The target is an ABM domain-containing protein from Pseudomonadota.

Target sequence: MTLKLIAEDFIQPEHLNAVLPLYQELVEKTRSESGCIAYDLYHDHKQKGHFVFIEEWMSREALDLHVQSEHFQRLVPLIDQYQIQAGRFTHLHRFEVLLSNKE

Starting minibinder sequence: DELTRLYGFGRRFLQIYGSEAEELSPEVWREFREIADRFRRELGAALRRGDAAGARRAIEEFVREASELLNRAWEALQ

Here is the predicted structure of the unmutated complex.
Amino acid sequence: MTLKLIAEDFIQPEHLNAVLPLYQELVEKTRSESGCIAYDLYHDHKQKGHFVFIEEWMSREALDLHVQSEHFQRLVPLIDQYQIQAGRFTHLHRFEVLLSNKE
Amino acid sequence: DELTRLYGFGRRFLQIYGSEAEELSPEVWREFREIADRFRRELGAALRRGDAAGARRAIEEFVREASELLNRAWEALQ
């Protein structure tokens, strides 16, 4: 079963220049993981510093390897020092697919 | 230093897996809290000793236990 999740970060707007290179490396290295189906980062047009990851993983094992990866363990704490509030996670695999292009 | 970073890792791991457990049911959340409490104790002890290898093992064990719980909880809902 693939895992889909939405992860949200809330970064201090005055520190975006420091955070963006960290996000760039995180996305680049995460996309190289064999278990990563999708790892896309978006910045909210209406809320400076609100970032959204759209993620898809081949399995729970793939996600487990991701959170234990060198790039995650190094980069995520560096990014987290700039969080305004705790991040938010939405785990989409709890939902049944109702309508999709590949029904 | 590495010990401070490992503390930050522990918090993030708890957020990711805990948020999923909380969405599933009160019973899964209770089981998750037991796993998380052991993890906090083991990670804390390793950090007080300055034992980075022990801290990494605590993280690995937490991820394994949390993943097994979440997989079983999902199977039960099918």
């Amino acid at each position: 079963m693939t895992l889909k999740l939405i992860a949200e970060d809330f970064i201090q707007p005055e520190h975006l220049n420091a955070v963006l290179p960290l996000y760039q490396e995180l996305v680049e290295k995460t996309r190289s993981e064999s278990g990563c189906i999708a790892y896309d980062l978006y910045h909210d047009h209406k809320q400076k510093g609100h970032f959204v990851f759209i993620e898809e993983w081949m399995s729970r094992e793939a996600l487990d390897l991701h959170v234990q990866s060198e790039h995650f363990q190094r980069l995520v704490p560096l990014i987290d020092q700039y969080q305004i509030q705790a991040g938010r996670f939405t785990h989409l695999h709890r939902f049944e697919v109702l309508l999709s292009n590949k029904e | 230093d590495e010990l401070t970073r490992l503390y930050g890792f522990g918090r993030r791991f708890l957020q990711i897996y805990g948020s999923e457990a909380e969405e599933l049911s009160p019973e899964v959340w209770r089981e998750f809290r037991e796993i998380a409490d052991r993890f906090r104790r083991e990670l804390g002890a390793a950090l007080r000793r300055g034992d980075a290898a022990g801290a990494r093992r605590a993280i690995e064990e937490f991820v394994r236990e949390a993943s097994e719980l979440l997989n079983r909880a999902w199977e039960a809902l099918q």

Every structure and change in binding described here is computed, not measured.

Q: In the starting binder, F9 on helix 1 touches target Q73, V63 on helix 3 meets target D64 and Q68, and E31 on helix 2 has no lasting contact. Would F9Y, E31R and V63F make binding weaker or stronger?

A: Stronger, the prediction says. Y9 hydrogen-bonds to target Q73 and the V67 backbone and lies against F72, while F63 keeps valine's partners. The hydroxyl and the larger ring may both help. This design becomes the template, the best so far, on which further mutations are made.

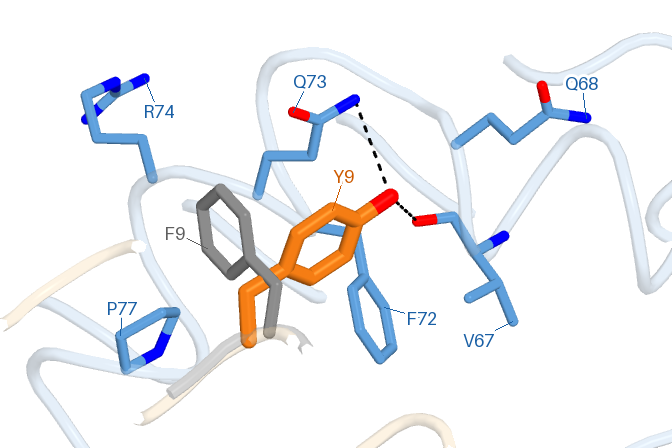
F9Y near target V67, F72 and Q73, with the old side chain gray, the new one orange and target residues blue. Only one of the repeated predictions is pictured each time, with dashes for its possible hydrogen bonds; some don't hold up in repeat predictions, and the text doesn't count them.

Q: Binder R12 forms salt bridges with target D9 and D80, and binder E23 touches target H91 and R94. Is R12E with E23D worth synthesizing for tighter binding?

A: No, it is predicted to bind far worse, and no reliable pose emerges. A carboxylate at position 12 would plausibly be repelled by the acids that arginine pairs with.

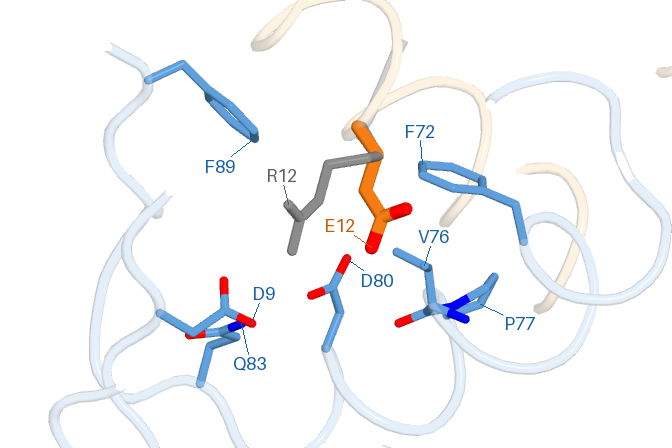
R12E, overlaid on the template's pose, near target D9 and D80.

Q: Binder R11 grazes target D80, F13 rests on target V67, and L70 on target R60. Would you expect R11L, F13Y and L70F to destabilise the complex?

A: Yes, severely, according to the prediction. The binder cannot be placed with confidence. Larger side chains at 13 and 70 may crowd the interface, but no single mutation can be blamed.

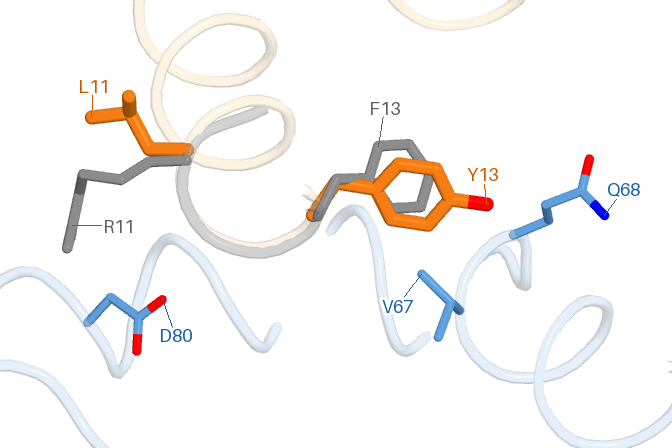
F13Y and R11L with target V67, Q68 and D80.

Q: Besides its salt bridges, binder R12 covers target F72, V76 and F89, while E23 hydrogen-bonds to the target's H91 backbone. Would R12V with E23D bind more weakly than the template, or more strongly?

A: Probably neither; predicted binding is roughly equal. V12 retains contact with target F72 and V76. Salt bridges form from binder R11 to target D80 and from D23 to target R94, perhaps compensating. Since the R12E design also carries E23D, its setback points to glutamate at 12.

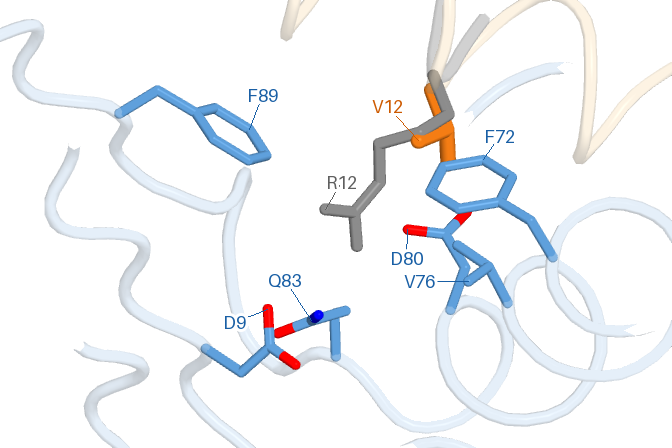
R12V among target D9, F72, V76 and D80.

Q: Binder S19 brushes target F89 and H91, a helical turn from where E23 meets target H91 and R94. Is S19E with E23K worth making to tighten binding?

A: No, it is expected to bind worse. E19 touches target F89, and K23 touches R94 but loses H91. The missing backbone hydrogen bond and a positive charge beside arginine are plausible costs.

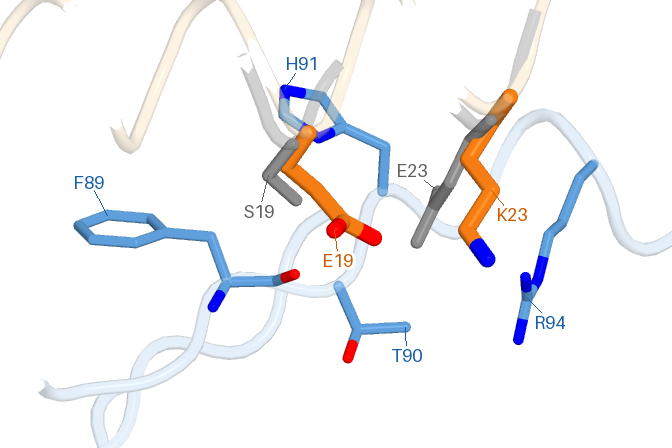
E23K and S19E beside target F89, H91 and R94.

Q: On binder helix 3, L70 leans on target R60, while L77 has no stable partner on the target. Would L70E with L77G destabilise the complex?

A: Yes, a large loss is predicted, with no dependable pose. Glutamate might seem suited to R60, but it gives up leucine's nonpolar surface, and glycine may loosen the helix.

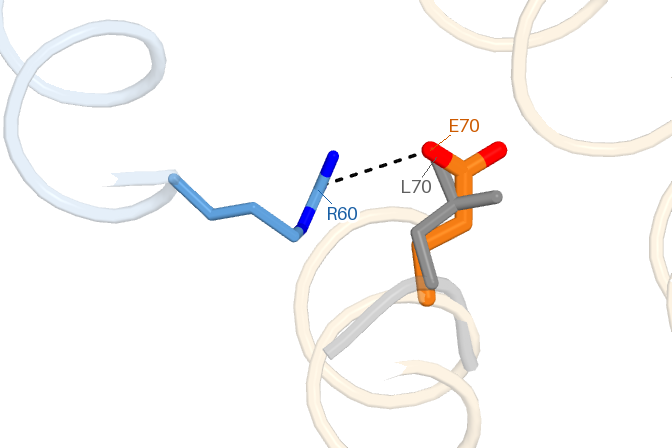
L70E next to target R60.

Q: Binder R5 touches target P77, W74 spans target L3, R60 and H93, and Q78 just reaches target M1. Would R5W, W74Y and Q78V weaken binding or strengthen it?

A: Weaken it greatly, as modelled. The binding geometry is uncertain. Tyrosine may cover tryptophan's broad patch poorly, though the other mutations could matter as much.

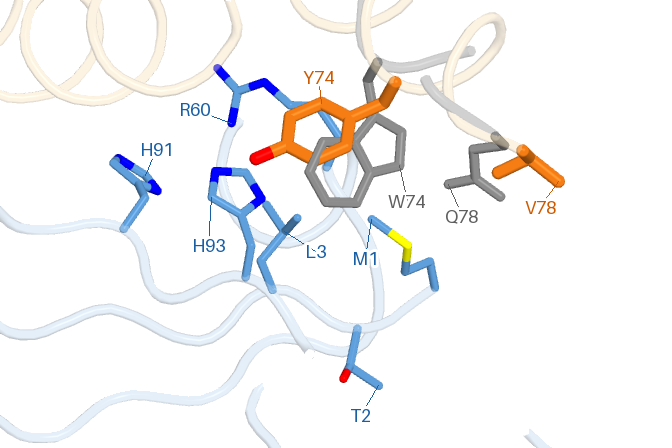
W74Y and Q78V near target M1, L3, R60 and H93.

Q: Binder F13 sits against target V67, and R31 makes no sustained contact. If my goal is tighter binding, is F13L with R31E worth synthesizing?

A: Yes, predicted binding is far better. L13 still touches target V67 and binder Y17 joins it there, although Y9 loses its hydrogen bond to target Q73. Leucine may let helix 1 settle more snugly, but restoring E31 could contribute indirectly. Both mutations enter the template.

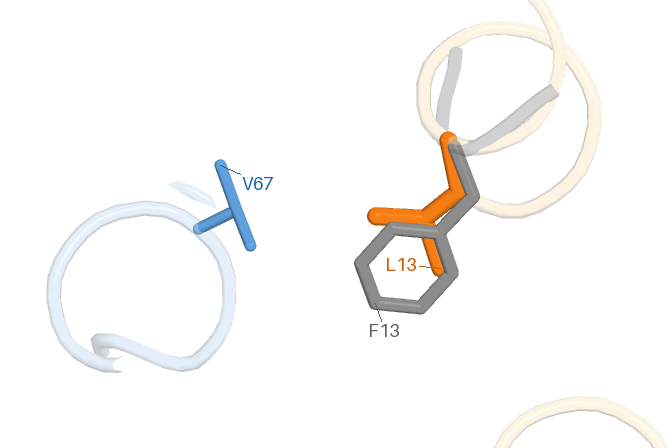
F13L beside target V67.

Q: Binder E23 contacts target H91 and R94, whereas E22 and R33 lack steady target partners. Would you expect E22R, E23Q and R33Q to destabilise the complex?

A: No, computed stability stays about the same. Q23 hydrogen-bonds to the target backbone at F89 and H91, suggesting that a neutral amide can serve here. The template is unchanged.

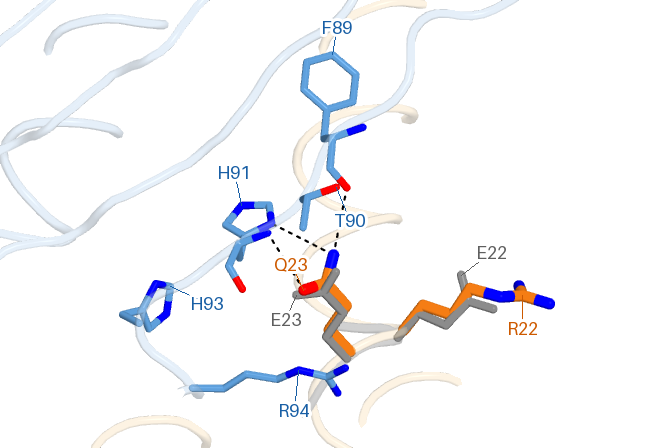
E23Q and E22R with target F89, H91 and R94.

Q: Binder G8 skims target P77 and D80, and R12 pairs with target D9 and D80. Would G8M with R12W bind more weakly or more strongly?

A: More weakly, by prediction. M8 reaches target P77, D80 and Q81, while W12 touches V76 and F89 and hydrogen-bonds to D80. Binder R11 again bridges to target D80. Given that valine is tolerated at 12, added bulk may matter more than the lost charge.

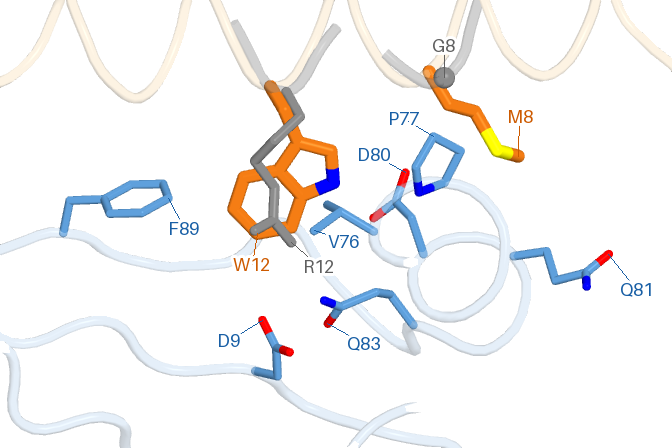
R12W and G8M near target D9, V76, P77, D80 and Q81.

Q: Binder E23 lies by target H91 and R94, and F63 covers target D64, V67 and Q68. Is E23R with F63D worth making for a tighter complex?

A: No, it is modelled as binding far worse. R23 puts a positive charge close to target R94. D63 hydrogen-bonds to target Q68, but the ring's packing is gone, and binder Y17 leaves target V67. Repulsion and lost nonpolar contact probably both count.

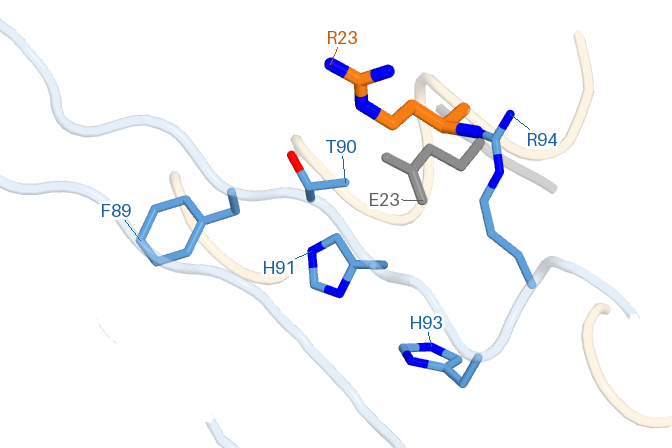
E23R beside target H91 and R94.

Q: Binder Y9 hydrogen-bonds to the target's V67 backbone, L13 touches the same valine, and E20 forms a salt bridge with target R60. Would Y9Q, L13V and E20D destabilise the complex?

A: Yes, the predicted loss is large, and there is no trustworthy pose to inspect. Each replacement is shorter, so these side chains may fall short of their partners.

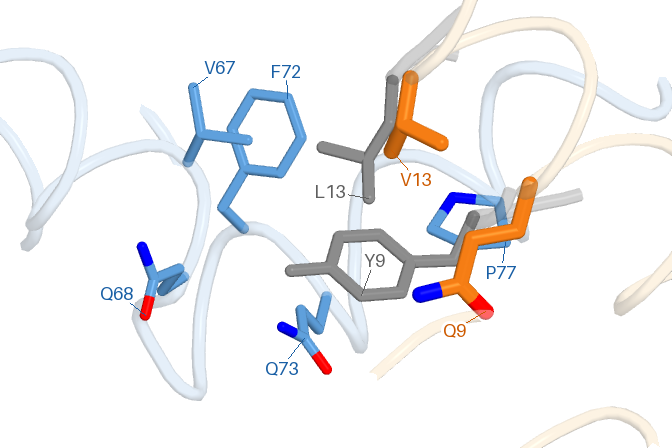
Y9Q and L13V near target V67, F72 and Q73.

Q: Binder E23 meets target H91 and R94, and W74 spreads over target M1, L3, R60 and H93. Would E23L with W74T be a weaker or stronger binder than the template?

A: Weaker is the prediction. L23 touches target H91 without the backbone hydrogen bond, and T74 only hydrogen-bonds to target R60. New hydrogen bonds elsewhere, to target H91 and H93, apparently cannot offset the losses.

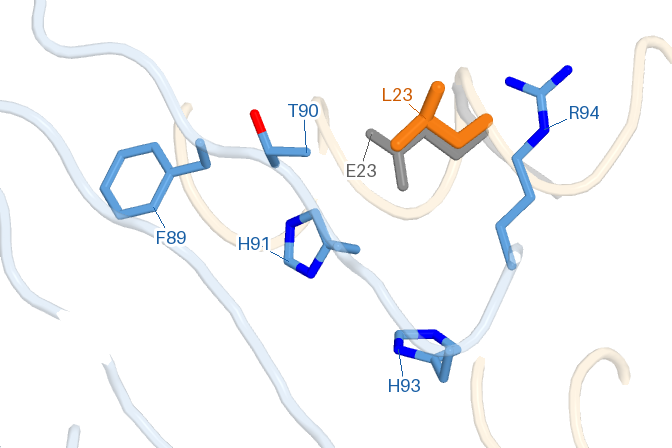
E23L near target H91, H93 and R94.

Q: Binder E23 hydrogen-bonds to the target's H91 backbone, while F39 on helix 2 has no regular target contact. Is E23Q with F39L worth synthesizing for tighter binding?

A: Probably not; computed binding looks unchanged. Q23 keeps target H91 and R94 and adds a hydrogen bond to the F89 backbone, again suggesting that the negative charge is optional.

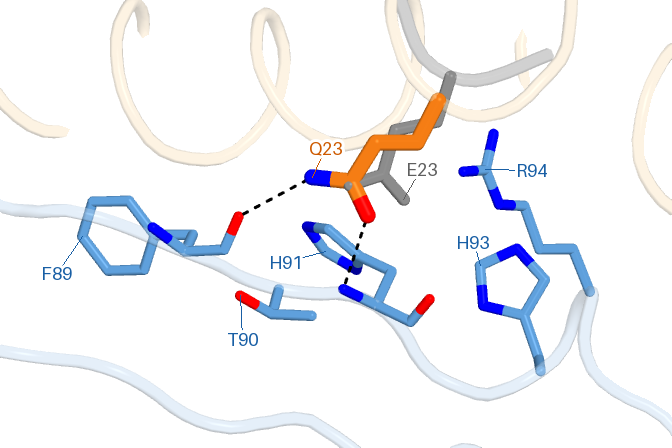
E23Q alongside target F89, H91 and R94.

Q: Binder Y9 engages target F72, Q73 and the V67 backbone, and Q15 rests on target F89. Would you expect Y9F with Q15G to destabilise the complex?

A: Yes, it is predicted to be far less stable. F9 keeps target F72 and Q73 but has no hydroxyl for the backbone. G15 hardly reaches target F89, and binder S19 loses its hydrogen bond there. Both the missing hydroxyl and glycine's flexibility in a helix may contribute.

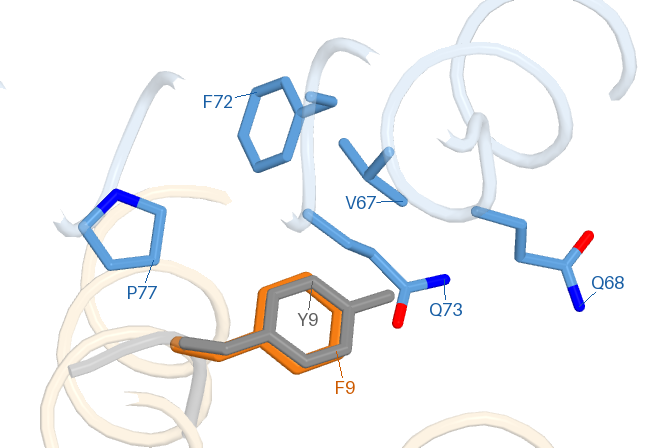
Y9F among target V67, F72 and Q73.

Q: Binder R5, S19 and E23 hydrogen-bond to the target backbone at Q73, F89 and H91, respectively. Would R5Q, S19A and E23Q weaken or strengthen binding?

A: Probably neither; the prediction is about level. Q5 preserves arginine's contacts, and A19 still touches target F89. Q23 bonds to the target backbone at both F89 and H91, perhaps making up for serine's hydroxyl.

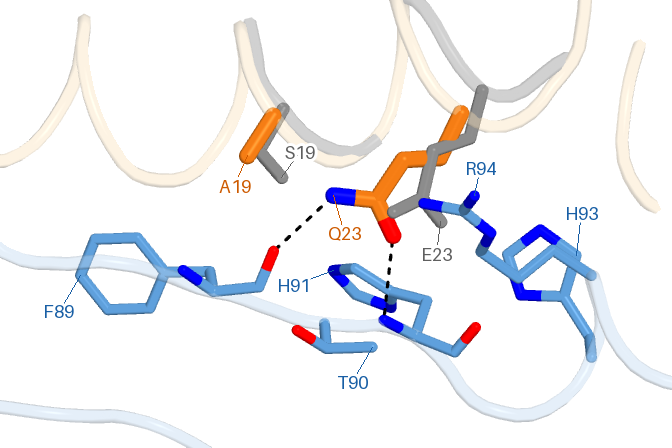
E23Q and S19A with target F89, H91 and R94.

Q: Binder L13 touches target V67, E23 meets target H91 and R94, and W74 covers the target patch around L3 and H93. Are L13D, E23Q and W74Y worth combining for tighter binding?

A: No, far worse binding is predicted, without a convincing pose. E23Q is tolerated elsewhere, so suspicion falls on placing aspartate against a nonpolar valine, shrinking the ring at 74, or both.

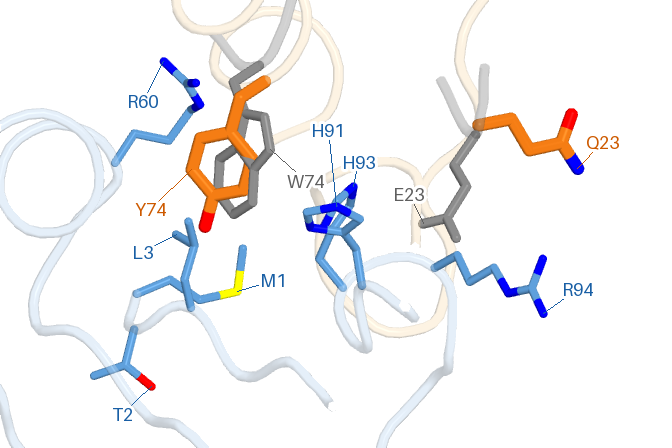
E23Q and W74Y, overlaid on the template's pose, near target L3, R60, H91 and H93.

Q: Binder R12 bridges to target D9 and D80, S19 bonds to the target's F89 backbone, and L24 touches target H93. Would R12Y, S19Y and L24T destabilise the complex?

A: Yes, a steep drop in stability is computed. Y12 touches target V76 and D80 without salt bridges, Y19 meets F89 without a hydrogen bond, and T24 scarcely reaches H93. As with tryptophan, a ring may fit poorly at 12, though its effect is not isolated.

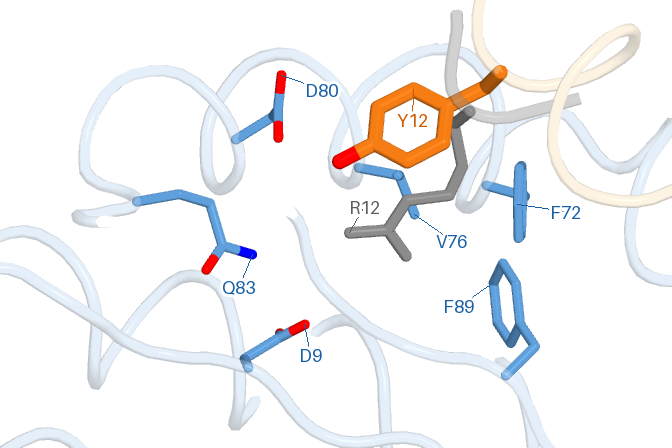
R12Y among target D9, V76, D80 and F89.

Q: Binder Q15 and S19 both lie against target F89, with serine also bonding to its backbone. Would Q15L with S19I bind more weakly or more strongly?

A: Likely neither; modelled binding is roughly equal. Both new side chains touch target F89, and binder E23 gains a salt bridge to target R94. These contacts may balance the lost hydrogen bond, and the template stays.

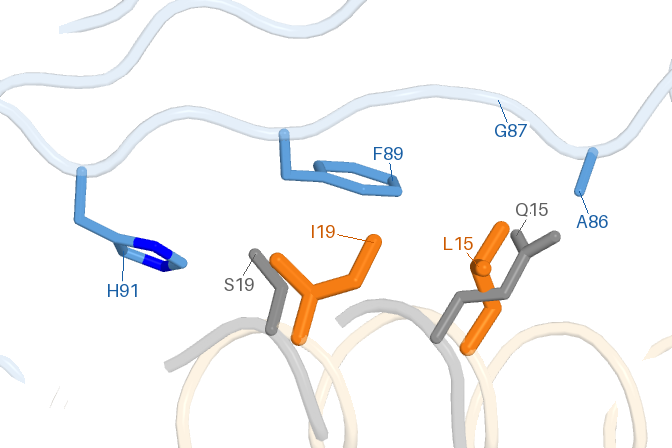
Q15L and S19I near target A86, G87, F89 and H91.

The best design overall carries F9Y, F13L and V63F, with position 31 back at glutamate. It is predicted to bind far better than the start, and its interface is modelled with confidence.

Final sequence: DELTRLYGYGRRLLQIYGSEAEELSPEVWREFREIADRFRRELGAALRRGDAAGARRAIEEFFREASELLNRAWEALQ

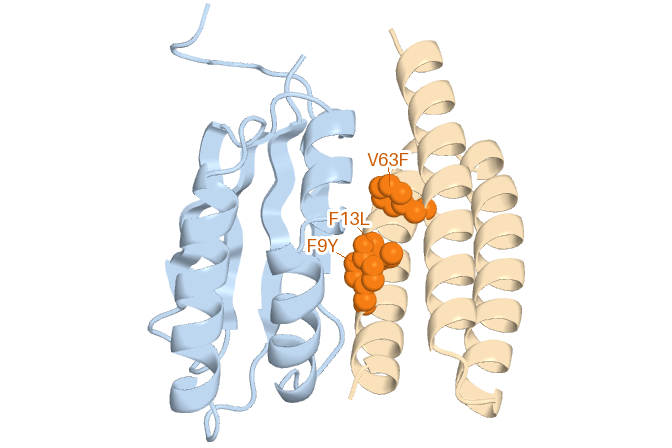
The final complex, with the target pale blue, the binder pale orange and side chains that differ from the start as orange spheres.

The predictions favor an interface carried by binder helices 1 and 3, though mutations come in groups, so individual roles are inferred. On helix 1, they favor tyrosine at 9 to reach the target's V67 backbone and leucine at 13 against that valine. Arginine at 12 suits target D9 and D80, with valine a tolerated alternative. The best design also keeps nonpolar I16 on target F72 and F89, Y17 bonded to target D64, and acidic E20 paired with target R60. On helix 3, the favored side chains are large and hydrophobic: F63 over target D64, V67 and Q68, L70 on target R60, and W74 across target M1, L3, R60 and H93.

Binder positions 15, 19 and 23 allow some freedom, accepting leucine at 15, alanine or isoleucine at 19, and glutamine or aspartate at 23. The predictions disfavor designs with an acid at 12, 13, 63 or 70, an aromatic ring at 12 or 13, a positive charge at 23 beside target R94, a smaller residue at 9 or 74, or a new glycine in either contacting helix.